Designing a nanobody against a bacterial DUF2185 protein

The starting design is a 125-residue nanobody that sits on a bacterial DUF2185 domain-containing protein, meeting it through CDR2 and CDR3. Every structure and binding effect described here is computed, not measured.

Target sequence: MQPIDENPNKAVLTTRYVIKNNSPVVCVIYDEDGDWQFLGIEEIDESDAVVLSMKEMIKHDGTLCNIPELECGQSAVRENIHSPWRIE

Starting design: EVQLLESGGGLVQPGGSLRLSCAASGFLLSSHATSWVRQAPGKGPEWVSGITGRKGRIYYARSVKGRFTISRDNSKNTLYLQMNSLRAEDTAVYYCARSYILEYRGKLIVVTLYRGQGTLVTVSS

Computed backbone of the complex, before any changes:
């Protein structure tokens, strides 16, 4: 599954640092339930979490379209916004 | 339409037990993480326990571990919380919630998407 192939209205998790501060997304988790998390480098807790649609998430960071195909339980990581994604 | 209907709350003495139920509709418990969240009078919400959808991984807040047991019946799409050894500080409105459960850098982060109306548990002599 890639973010662009997901239901654009599906709720996804990110952080206030990514959305408010434009921190680059460097870790994308496609969890065992098929839910998505888009994380920057920052340490977070529950108060930093932001929920939005997949459509809005991709609109915020168009480089998420380049994430390789993920199976449930996999993550994609990169060093910075200009680095290639790798599956973990 | 997502609905979560909690039941089973009531008045119980310290040391007693209650079992809460949550009938879910509009989504499958077998495919989505769900949680119990409680809110004591004058306090913010406190996550109590959660279970992931497909793998059924179970998590507890430290304050309830060993006393509470989360379970579900996927054929009835119903979530349960067995509460034993109840204490006065367990007094709260208990909500069933569809949630995200994320393990990240040794932390458990739980985010509520939807919750029901709640069921009141009062632990009092």
């Amino acid at each position: 599954m890639q973010p662009i192939d997901e239901n654009p209205n599906k709720a996804v998790l990110t952080t206030r640092y990514v959305i408010k501060n434009n921190s680059p997304v460097v870790c994308v988790i496609y969890d065992e339930d098929g839910d998505w998390q888009f994380l920057g480098i920052e340490e977070i807790d529950e108060s930093d979490a932001v929920v939005l649609s997949m459509k809005e998430m991709i609109k915020h960071d168009g480089t998420l379209c380049n994430i390789p195909e993920l199976e449930c339980g996999q993550s994609a990581v990169r060093e910075n916004i200009h680095s290639p994604w790798r599956i973990e | 339409e997502v609905q979560l209907l909690e039941s089973g709350g009531g008045l119980v003495q310290p040391g007693g037990s209650l079992r809460l139920s949550c009938a879910a509709s509009g989504f499958l418990l077998s495919s989505h993480a769900t949680s119990w969240v409680r809110q004591a009078p004058g306090k913010g919400p406190e996550w109590v326990s959660g279970i992931t959808g497909r793998k059924g991984r179970i998590y507890y807040a430290r304050s309830v571990k060993g006393r509470f047991t989360i379970s579900r019946d996927n054929s009835k799409n119903t979530l349960y919380l067995q509460m034993n050894s109840l204490r006065a500080e367990d007094t709260a409105v208990y909500y069933c919630a569809r949630s995200y459960i994320l393990e990240y850098r040794g932390k458990l982060i739980v985010v509520t998407l939807y919750r029901g109306q709640g069921t009141l548990v009062t632990v009092s002599s």

Numbering runs sequentially along each chain, without an antibody scheme. CDR2 faces an acidic target loop: binder Gly53 and Arg54 make backbone hydrogen bonds to target Asp33, while binder Lys55 rests against target Glu32 and binder Arg57 forms a salt bridge with it.

CDR3 covers the target's strands. Binder Tyr100 and Val111 lie against target Leu13, binder Tyr104 against target Ile29 and Leu39, and binder Leu113 against target Val51. Binder Arg105, Lys107 and Ile109 follow the target's stretch from Ile41 to Glu46.

Q: Is the I109L variant, altered in CDR3, predicted to bind more tightly than the starting design?

A: No, about as tightly. Binder Ile109 touches target Ile44 and Glu46, and leucine keeps those contacts while also reaching target Asp45. The side chains are similar in size and equally nonpolar, which probably makes them interchangeable here. The starting design remains the running best.

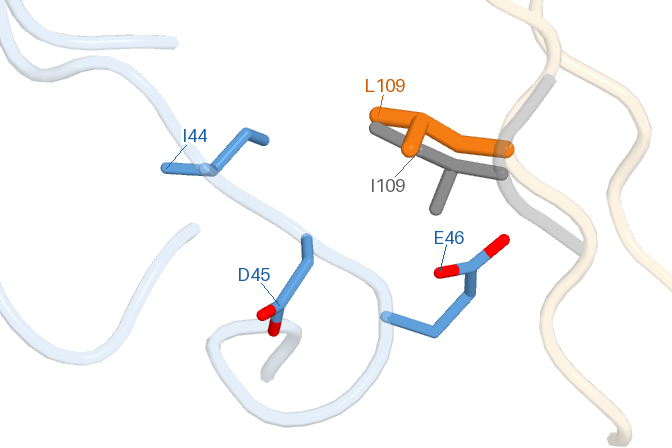
I109L is shown with the old side chain in gray, the new one in orange, and target Ile44, Asp45 and Glu46 in blue. Throughout, dashed lines are the polar contacts of just the one model drawn; some don't hold up in repeat predictions, and the text doesn't count them.

Q: Does H32K, in CDR1, favour predicted binding or disfavour it?

A: It favours it. Binder His32 only grazes target Asp33, whereas lysine hydrogen-bonds to that residue's backbone and forms a salt bridge with target Asp35. A long, positive side chain seems to suit this acidic patch, despite the like charge of target Lys10 nearby and the loss of binder Arg54's packing against target Asp33. H32K is carried forward.

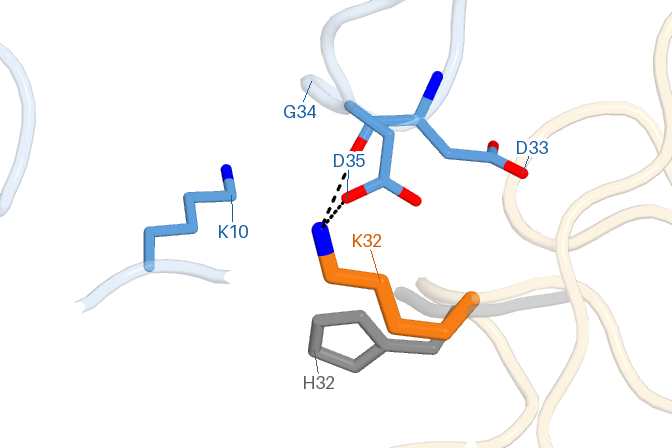
H32K is shown with target Lys10, Asp33, Gly34 and Asp35.

Q: What is the net effect on binding when the running best takes K32Y?

A: A large predicted loss. Tyrosine cannot reproduce the lysine's salt bridge to target Asp35, and its ring may fit poorly there. The design has no reliable placement on the target, so this is an inference from chemistry. Binder Lys32 stays.

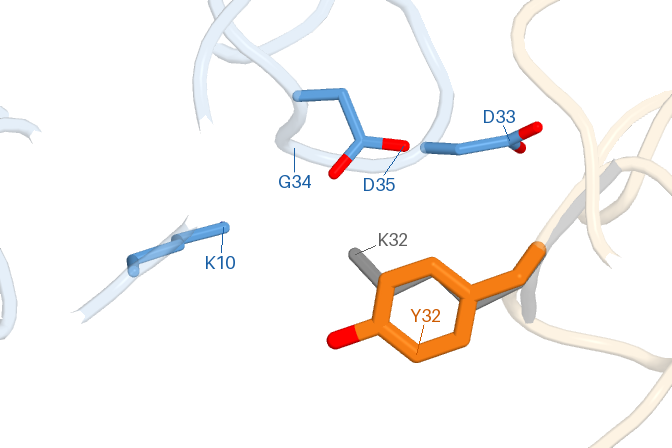
K32Y is laid onto the earlier design's pose, beside target Lys10, Asp33, Gly34 and Asp35.

Q: Judge the CDR3 variant Y100I+I109L: does modelled binding drop?

A: No, it climbs. At binder position 100, isoleucine gives up tyrosine's hydrogen bond to the target Ala11 backbone and its contact with target Val12, but stays against target Leu13 and Asp35 and adds Gln37. Binder Leu109 again spans target Ile44 to Glu46. Since I109L alone is neutral in the starting design, Y100I is the likelier source of the gain, perhaps because a compact, branched side chain fits these strands better. Both substitutions are kept.

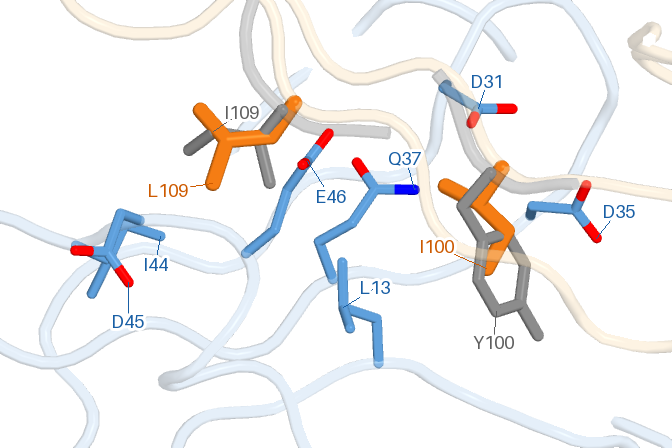
Y100I+I109L is shown with target Leu13, Asp35, Gln37 and Ile44 to Glu46.

Q: What does G53H+V111L, spanning CDR2 and CDR3, do to binding?

A: It is predicted to weaken binding greatly. In the running best, binder Gly53 bonds through its backbone to target Asp33, and binder Val111 touches target Leu13. The new design finds no dependable pose. Both substitutions add bulk and could crowd the interface, but their effects cannot be separated, and neither is kept.

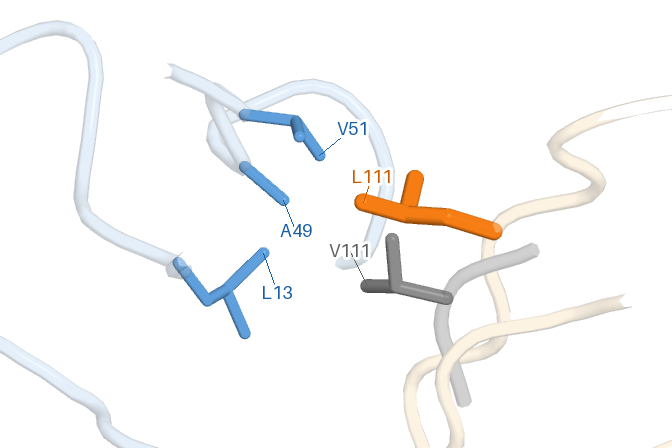
V111L is shown with target Leu13, Ala49 and Val51.

Q: Is the CDR3 variant L102W+R105L expected to bind more tightly than the running best?

A: No, far less tightly. Binder Leu102 touches target Gln37, and tryptophan adds a hydrogen bond to it and contact with target Leu13. At binder position 105, leucine leans on target Glu43 but loses arginine's hydrogen bond to the target Ile41 backbone. The pose shifts, separating binder Ile100 from target Gln37 and binder Tyr104 from target Ile29 and Leu39. Local gains apparently fail to repay the wider disruption, and the pair is dropped.

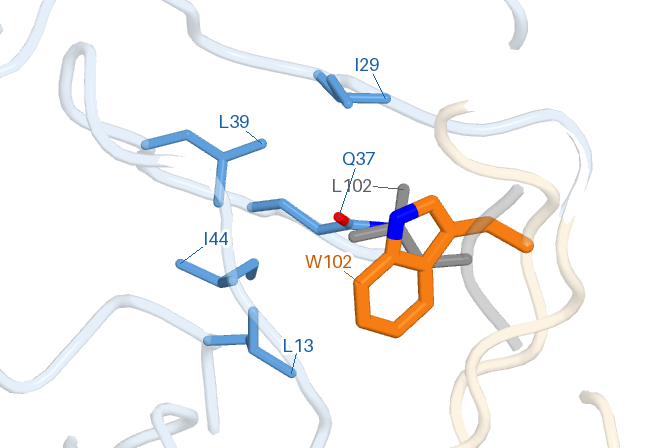
L102W is shown with target Leu13, Ile29, Gln37, Leu39 and Ile44.

Q: Does L109N favour computed binding or disfavour it?

A: It strongly disfavours it. Binder Leu109 lies along target Ile44, Asp45 and Glu46, and with asparagine the design cannot be placed with confidence. Asparagine is close to leucine in size but polar, which suggests that nonpolar packing matters here despite the acidic neighbours. Leucine stays.

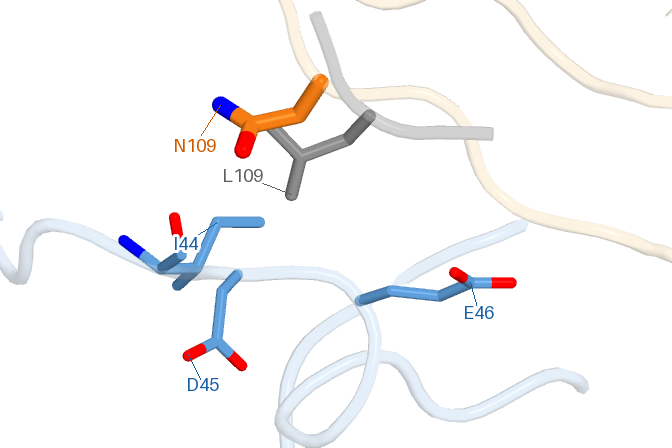
L109N is shown with target Ile44, Asp45 and Glu46.

Q: What is the net effect of putting V110K into CDR3 of the running best?

A: A large net loss in predicted binding. Binder Val110 makes a backbone hydrogen bond to target Glu46, whereas the lysine has no consistent partner and the nanobody adopts a different pose. Valine favours an extended backbone and may help present that bond, a role that positive charge would not replace. The substitution is discarded.

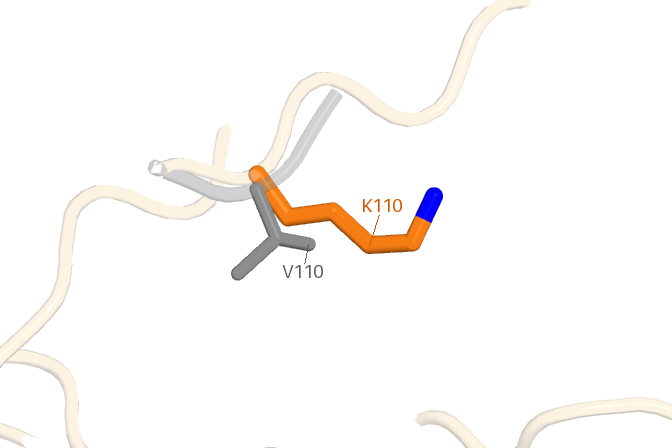
V110K is shown with the old binder laid onto the new pose and no target residue close enough to draw.

Q: Judge the L102V+V111L variant: does predicted binding drop?

A: Yes, it drops steeply. Binder position 102 trades target Gln37 for Ile29, and binder position 111 extends from target Leu13 to Glu46 and Ala49 as well. Binder Tyr104 gains target Cys27, while binder Leu109 loses target Glu46. The larger Leu111 may displace its neighbour, but V111L is not tested alone, so the blame stays shared. The running best is unchanged.

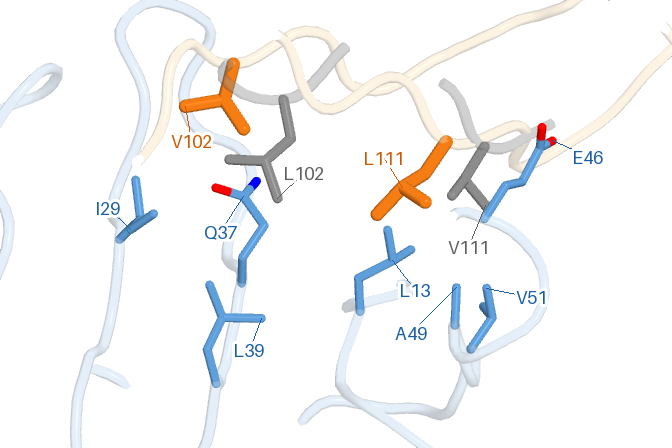
L102V+V111L is shown with target Leu13, Ile29, Gln37, Glu46 and Ala49.

Q: What does T112P, in CDR3, do to binding?

A: It strengthens modelled binding. Direct contacts hardly explain this, since binder Thr112 has no stable target contact and proline only brushes target Val51. Elsewhere, binder framework residue Trp47 gains a hydrogen bond to target Glu46, and binder Leu102 leaves target Gln37. Proline restricts the backbone and may hold the loop in a useful shape. T112P joins the running best.

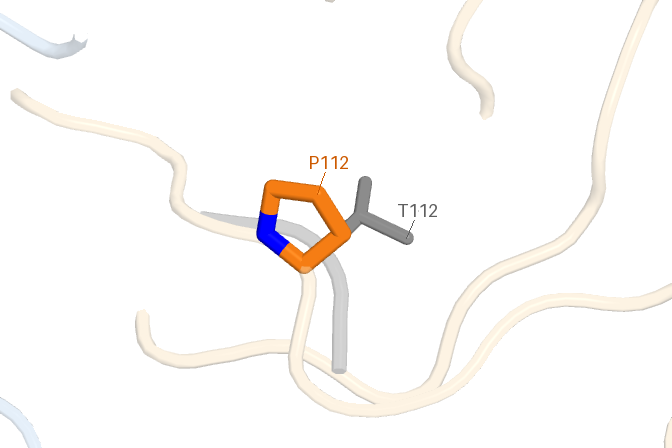
T112P is shown with no target residue near enough to draw.

Q: Is the K32H variant predicted to bind more tightly than the running best?

A: No, less tightly. Restoring histidine removes the salt bridge to target Asp35 and the hydrogen bond to the target Asp33 backbone. The nanobody sits differently, with its His32 just skimming target Ile41 and Glu43. The lysine thus appears to help anchor the pose, and it is retained.

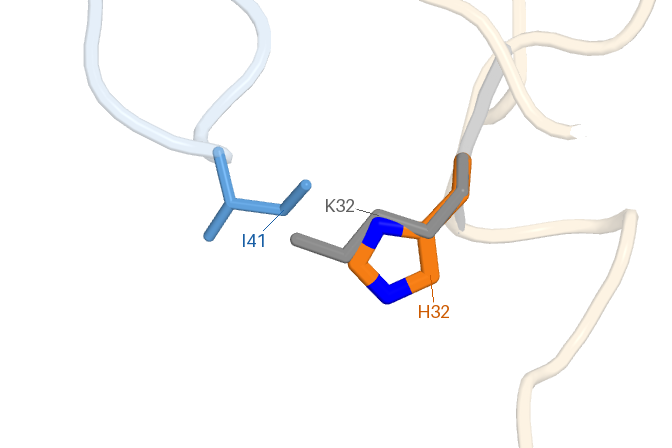
K32H is shown near target Ile41, with the old binder laid onto the new pose.

Q: Does K32Y+I100L favour predicted binding or disfavour it?

A: It disfavours it heavily. Binder Tyr32 loses the lysine's polar bonds and scarcely reaches target Asp33. Binder Leu100 keeps target Leu13 and Asp35 but loses Gln37, which binder Leu102 now touches. Also gone are the salt bridge from binder Lys55 to target Glu32 and the backbone bond from binder Val110 to target Glu46. The earlier K32Y result suggests that tyrosine accounts for much of the loss. Neither substitution is kept.

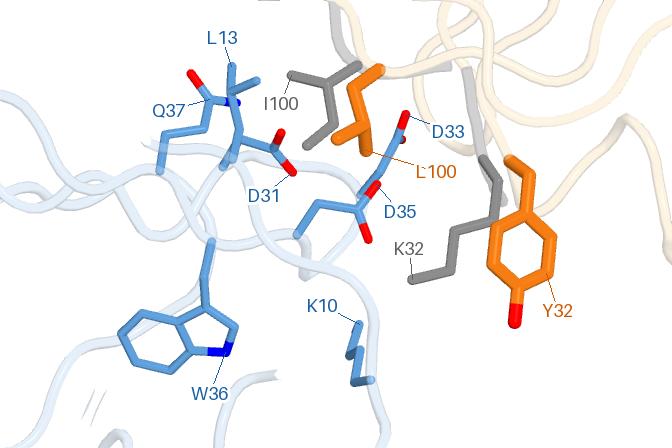
K32Y+I100L is shown with target Lys10, Leu13, Asp33, Asp35 and Gln37.

Q: What is the net effect on binding of the CDR3 pair Y104N+L109Y?

A: A large computed loss. Binder Tyr104 covers target Cys27 and Leu39, whereas asparagine instead touches target Ile44 and bonds to its backbone. Binder Tyr109 keeps target Asp45 and Glu46 but loses Ile44. Binder Leu102 also parts from target Leu39, and binder Arg105 loses its bond to target Ile41. Uncovering the nonpolar patch is a plausible cost, though either substitution could be responsible. Both are set aside.

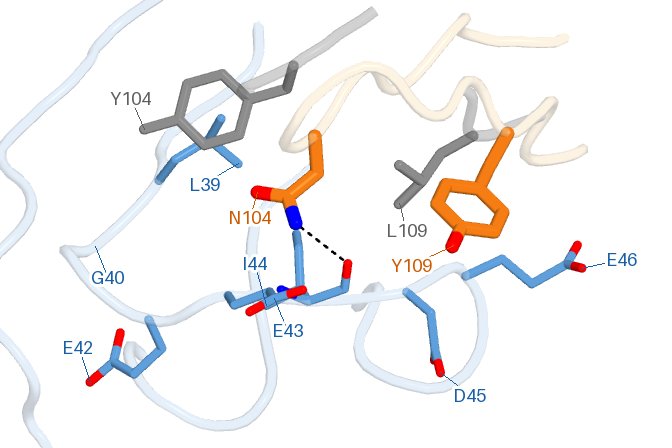
Y104N+L109Y is shown with target Leu39, Ile44, Asp45 and Glu46.

Q: Judge the I100R+L109I variant: is binding expected to drop?

A: Yes, sharply. Binder Arg100 forms a salt bridge with target Asp35 and bonds to the backbones of target Ala11 and Trp36, but abandons isoleucine's packing against target Leu13 and Gln37. Binder Ile109 keeps leucine's partners. Although binder Lys107 gains target Asp45, binder Leu113 loses target Val51, and binder Arg98 loses its own bridge to target Asp35. Given the earlier tie at position 109, arginine is the likelier cause, seemingly sacrificing packing to compete for a charge that is already paired. The running best stands.

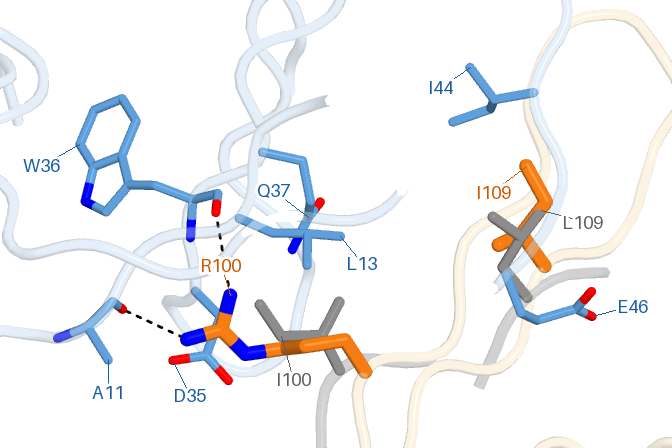
I100R+L109I is shown with target Ala11, Leu13, Asp35, Trp36, Gln37, Ile44 and Glu46.

Q: What does I100L alone do to binding?

A: It weakens predicted binding. Leucine still meets target Leu13 and Asp35 but misses Gln37. It differs from isoleucine only in where it branches, so shape appears to matter here as well as nonpolar character. The loss is smaller than with K32Y alongside, and binder Ile100 stays.

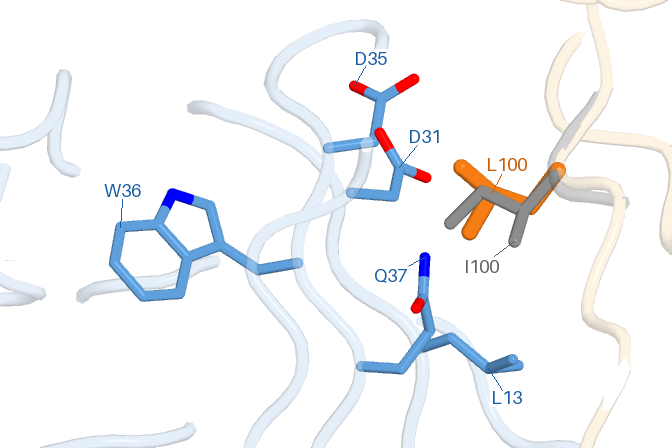
I100L is shown with target Leu13, Asp31, Asp35, Trp36 and Gln37.

Q: Is the CDR3 variant K107T+L109R modelled to bind more tightly than the running best?

A: No, much less tightly. Binder Lys107 only brushes target Ile44, and threonine makes no lasting contact. Binder Arg109 still lies against target Asp45 and Glu46 and forms a salt bridge with the latter, but replaces leucine's packing against target Ile44 with a hydrogen bond to its backbone. Binder Thr52 gains a hydrogen bond to target Glu32, and binder Leu102 reaches target Gln37 and Ile44. These additions do not explain the loss, though the cost of stripping water from charged groups may. Neither substitution is isolated, and neither is kept.

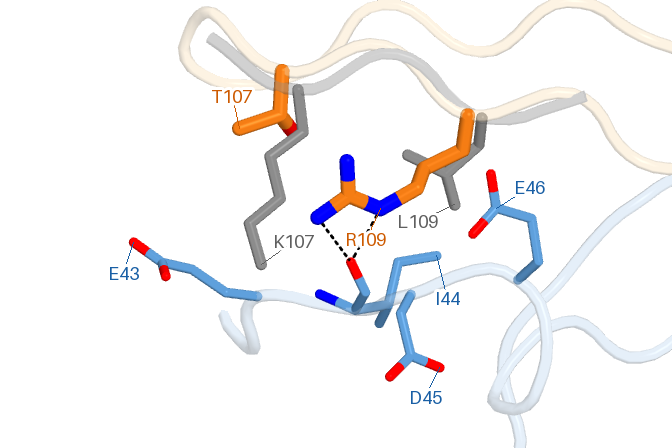
K107T+L109R is shown with target Glu43, Ile44, Asp45 and Glu46.

Q: Does R105I favour predicted binding or disfavour it?

A: It disfavours it. Binder Arg105 rests on target Ile41 and hydrogen-bonds to its backbone, while isoleucine only grazes target Glu43. Binder Leu102 regains target Gln37, apparently too little to compensate. This target loop seems to prefer a long hydrogen-bond donor, so arginine stays.

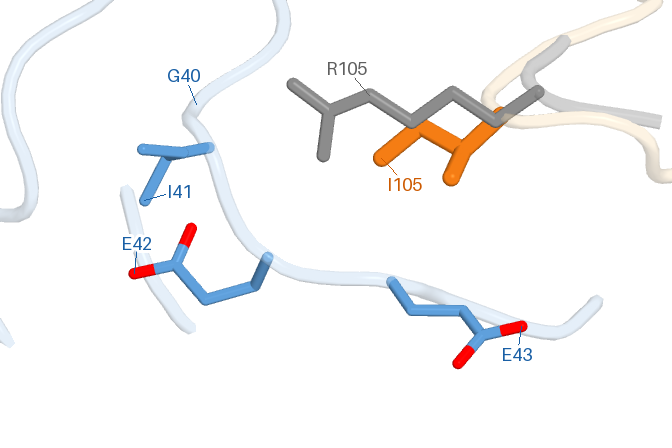
R105I is shown with target Gly40, Ile41, Glu42 and Glu43.

The best design overall is H32K+Y100I+I109L+T112P. It is predicted to bind far better than the start, and its interface is modelled with confidence.

Final design: EVQLLESGGGLVQPGGSLRLSCAASGFLLSSKATSWVRQAPGKGPEWVSGITGRKGRIYYARSVKGRFTISRDNSKNTLYLQMNSLRAEDTAVYYCARSIILEYRGKLLVVPLYRGQGTLVTVSS

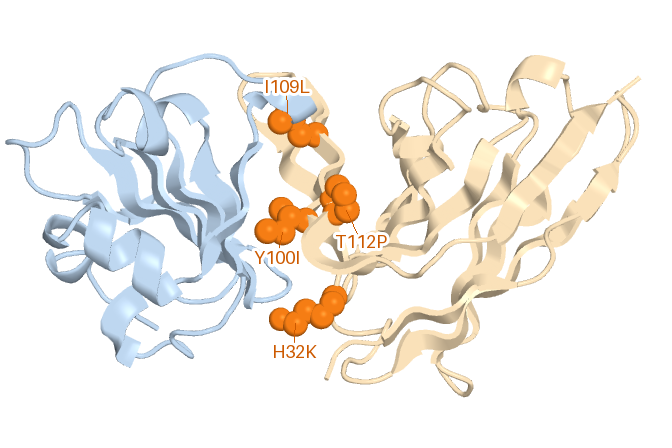
The final complex is shown with the target in pale blue, the binder in pale orange, and the side chains that differ from the start as orange spheres.

For this target, the predictions favour well-placed positive charge beside closely fitted nonpolar packing. Binder Lys32 and Arg98 pair with target Asp35, binder Lys55 and Arg57 pair with target Glu32, and binder Arg105 bonds to the target Ile41 backbone. For packing, they favour isoleucine at binder position 100, over target Leu13 and Gln37, and leucine or isoleucine at binder position 109, against target Ile44. Binder Val110 and Pro112 probably support the shape of CDR3. Binder Gly53, Leu102, Tyr104 and Val111 also look worth keeping, although that evidence comes only from paired substitutions.

The predictions disfavour histidine or tyrosine at binder position 32, polar or charged replacements for the aliphatic residues at 100, 109 and 110, and aliphatic replacements at 105. A new hydrogen bond or salt bridge is no assurance of better predicted binding when it costs existing packing or moves the pose.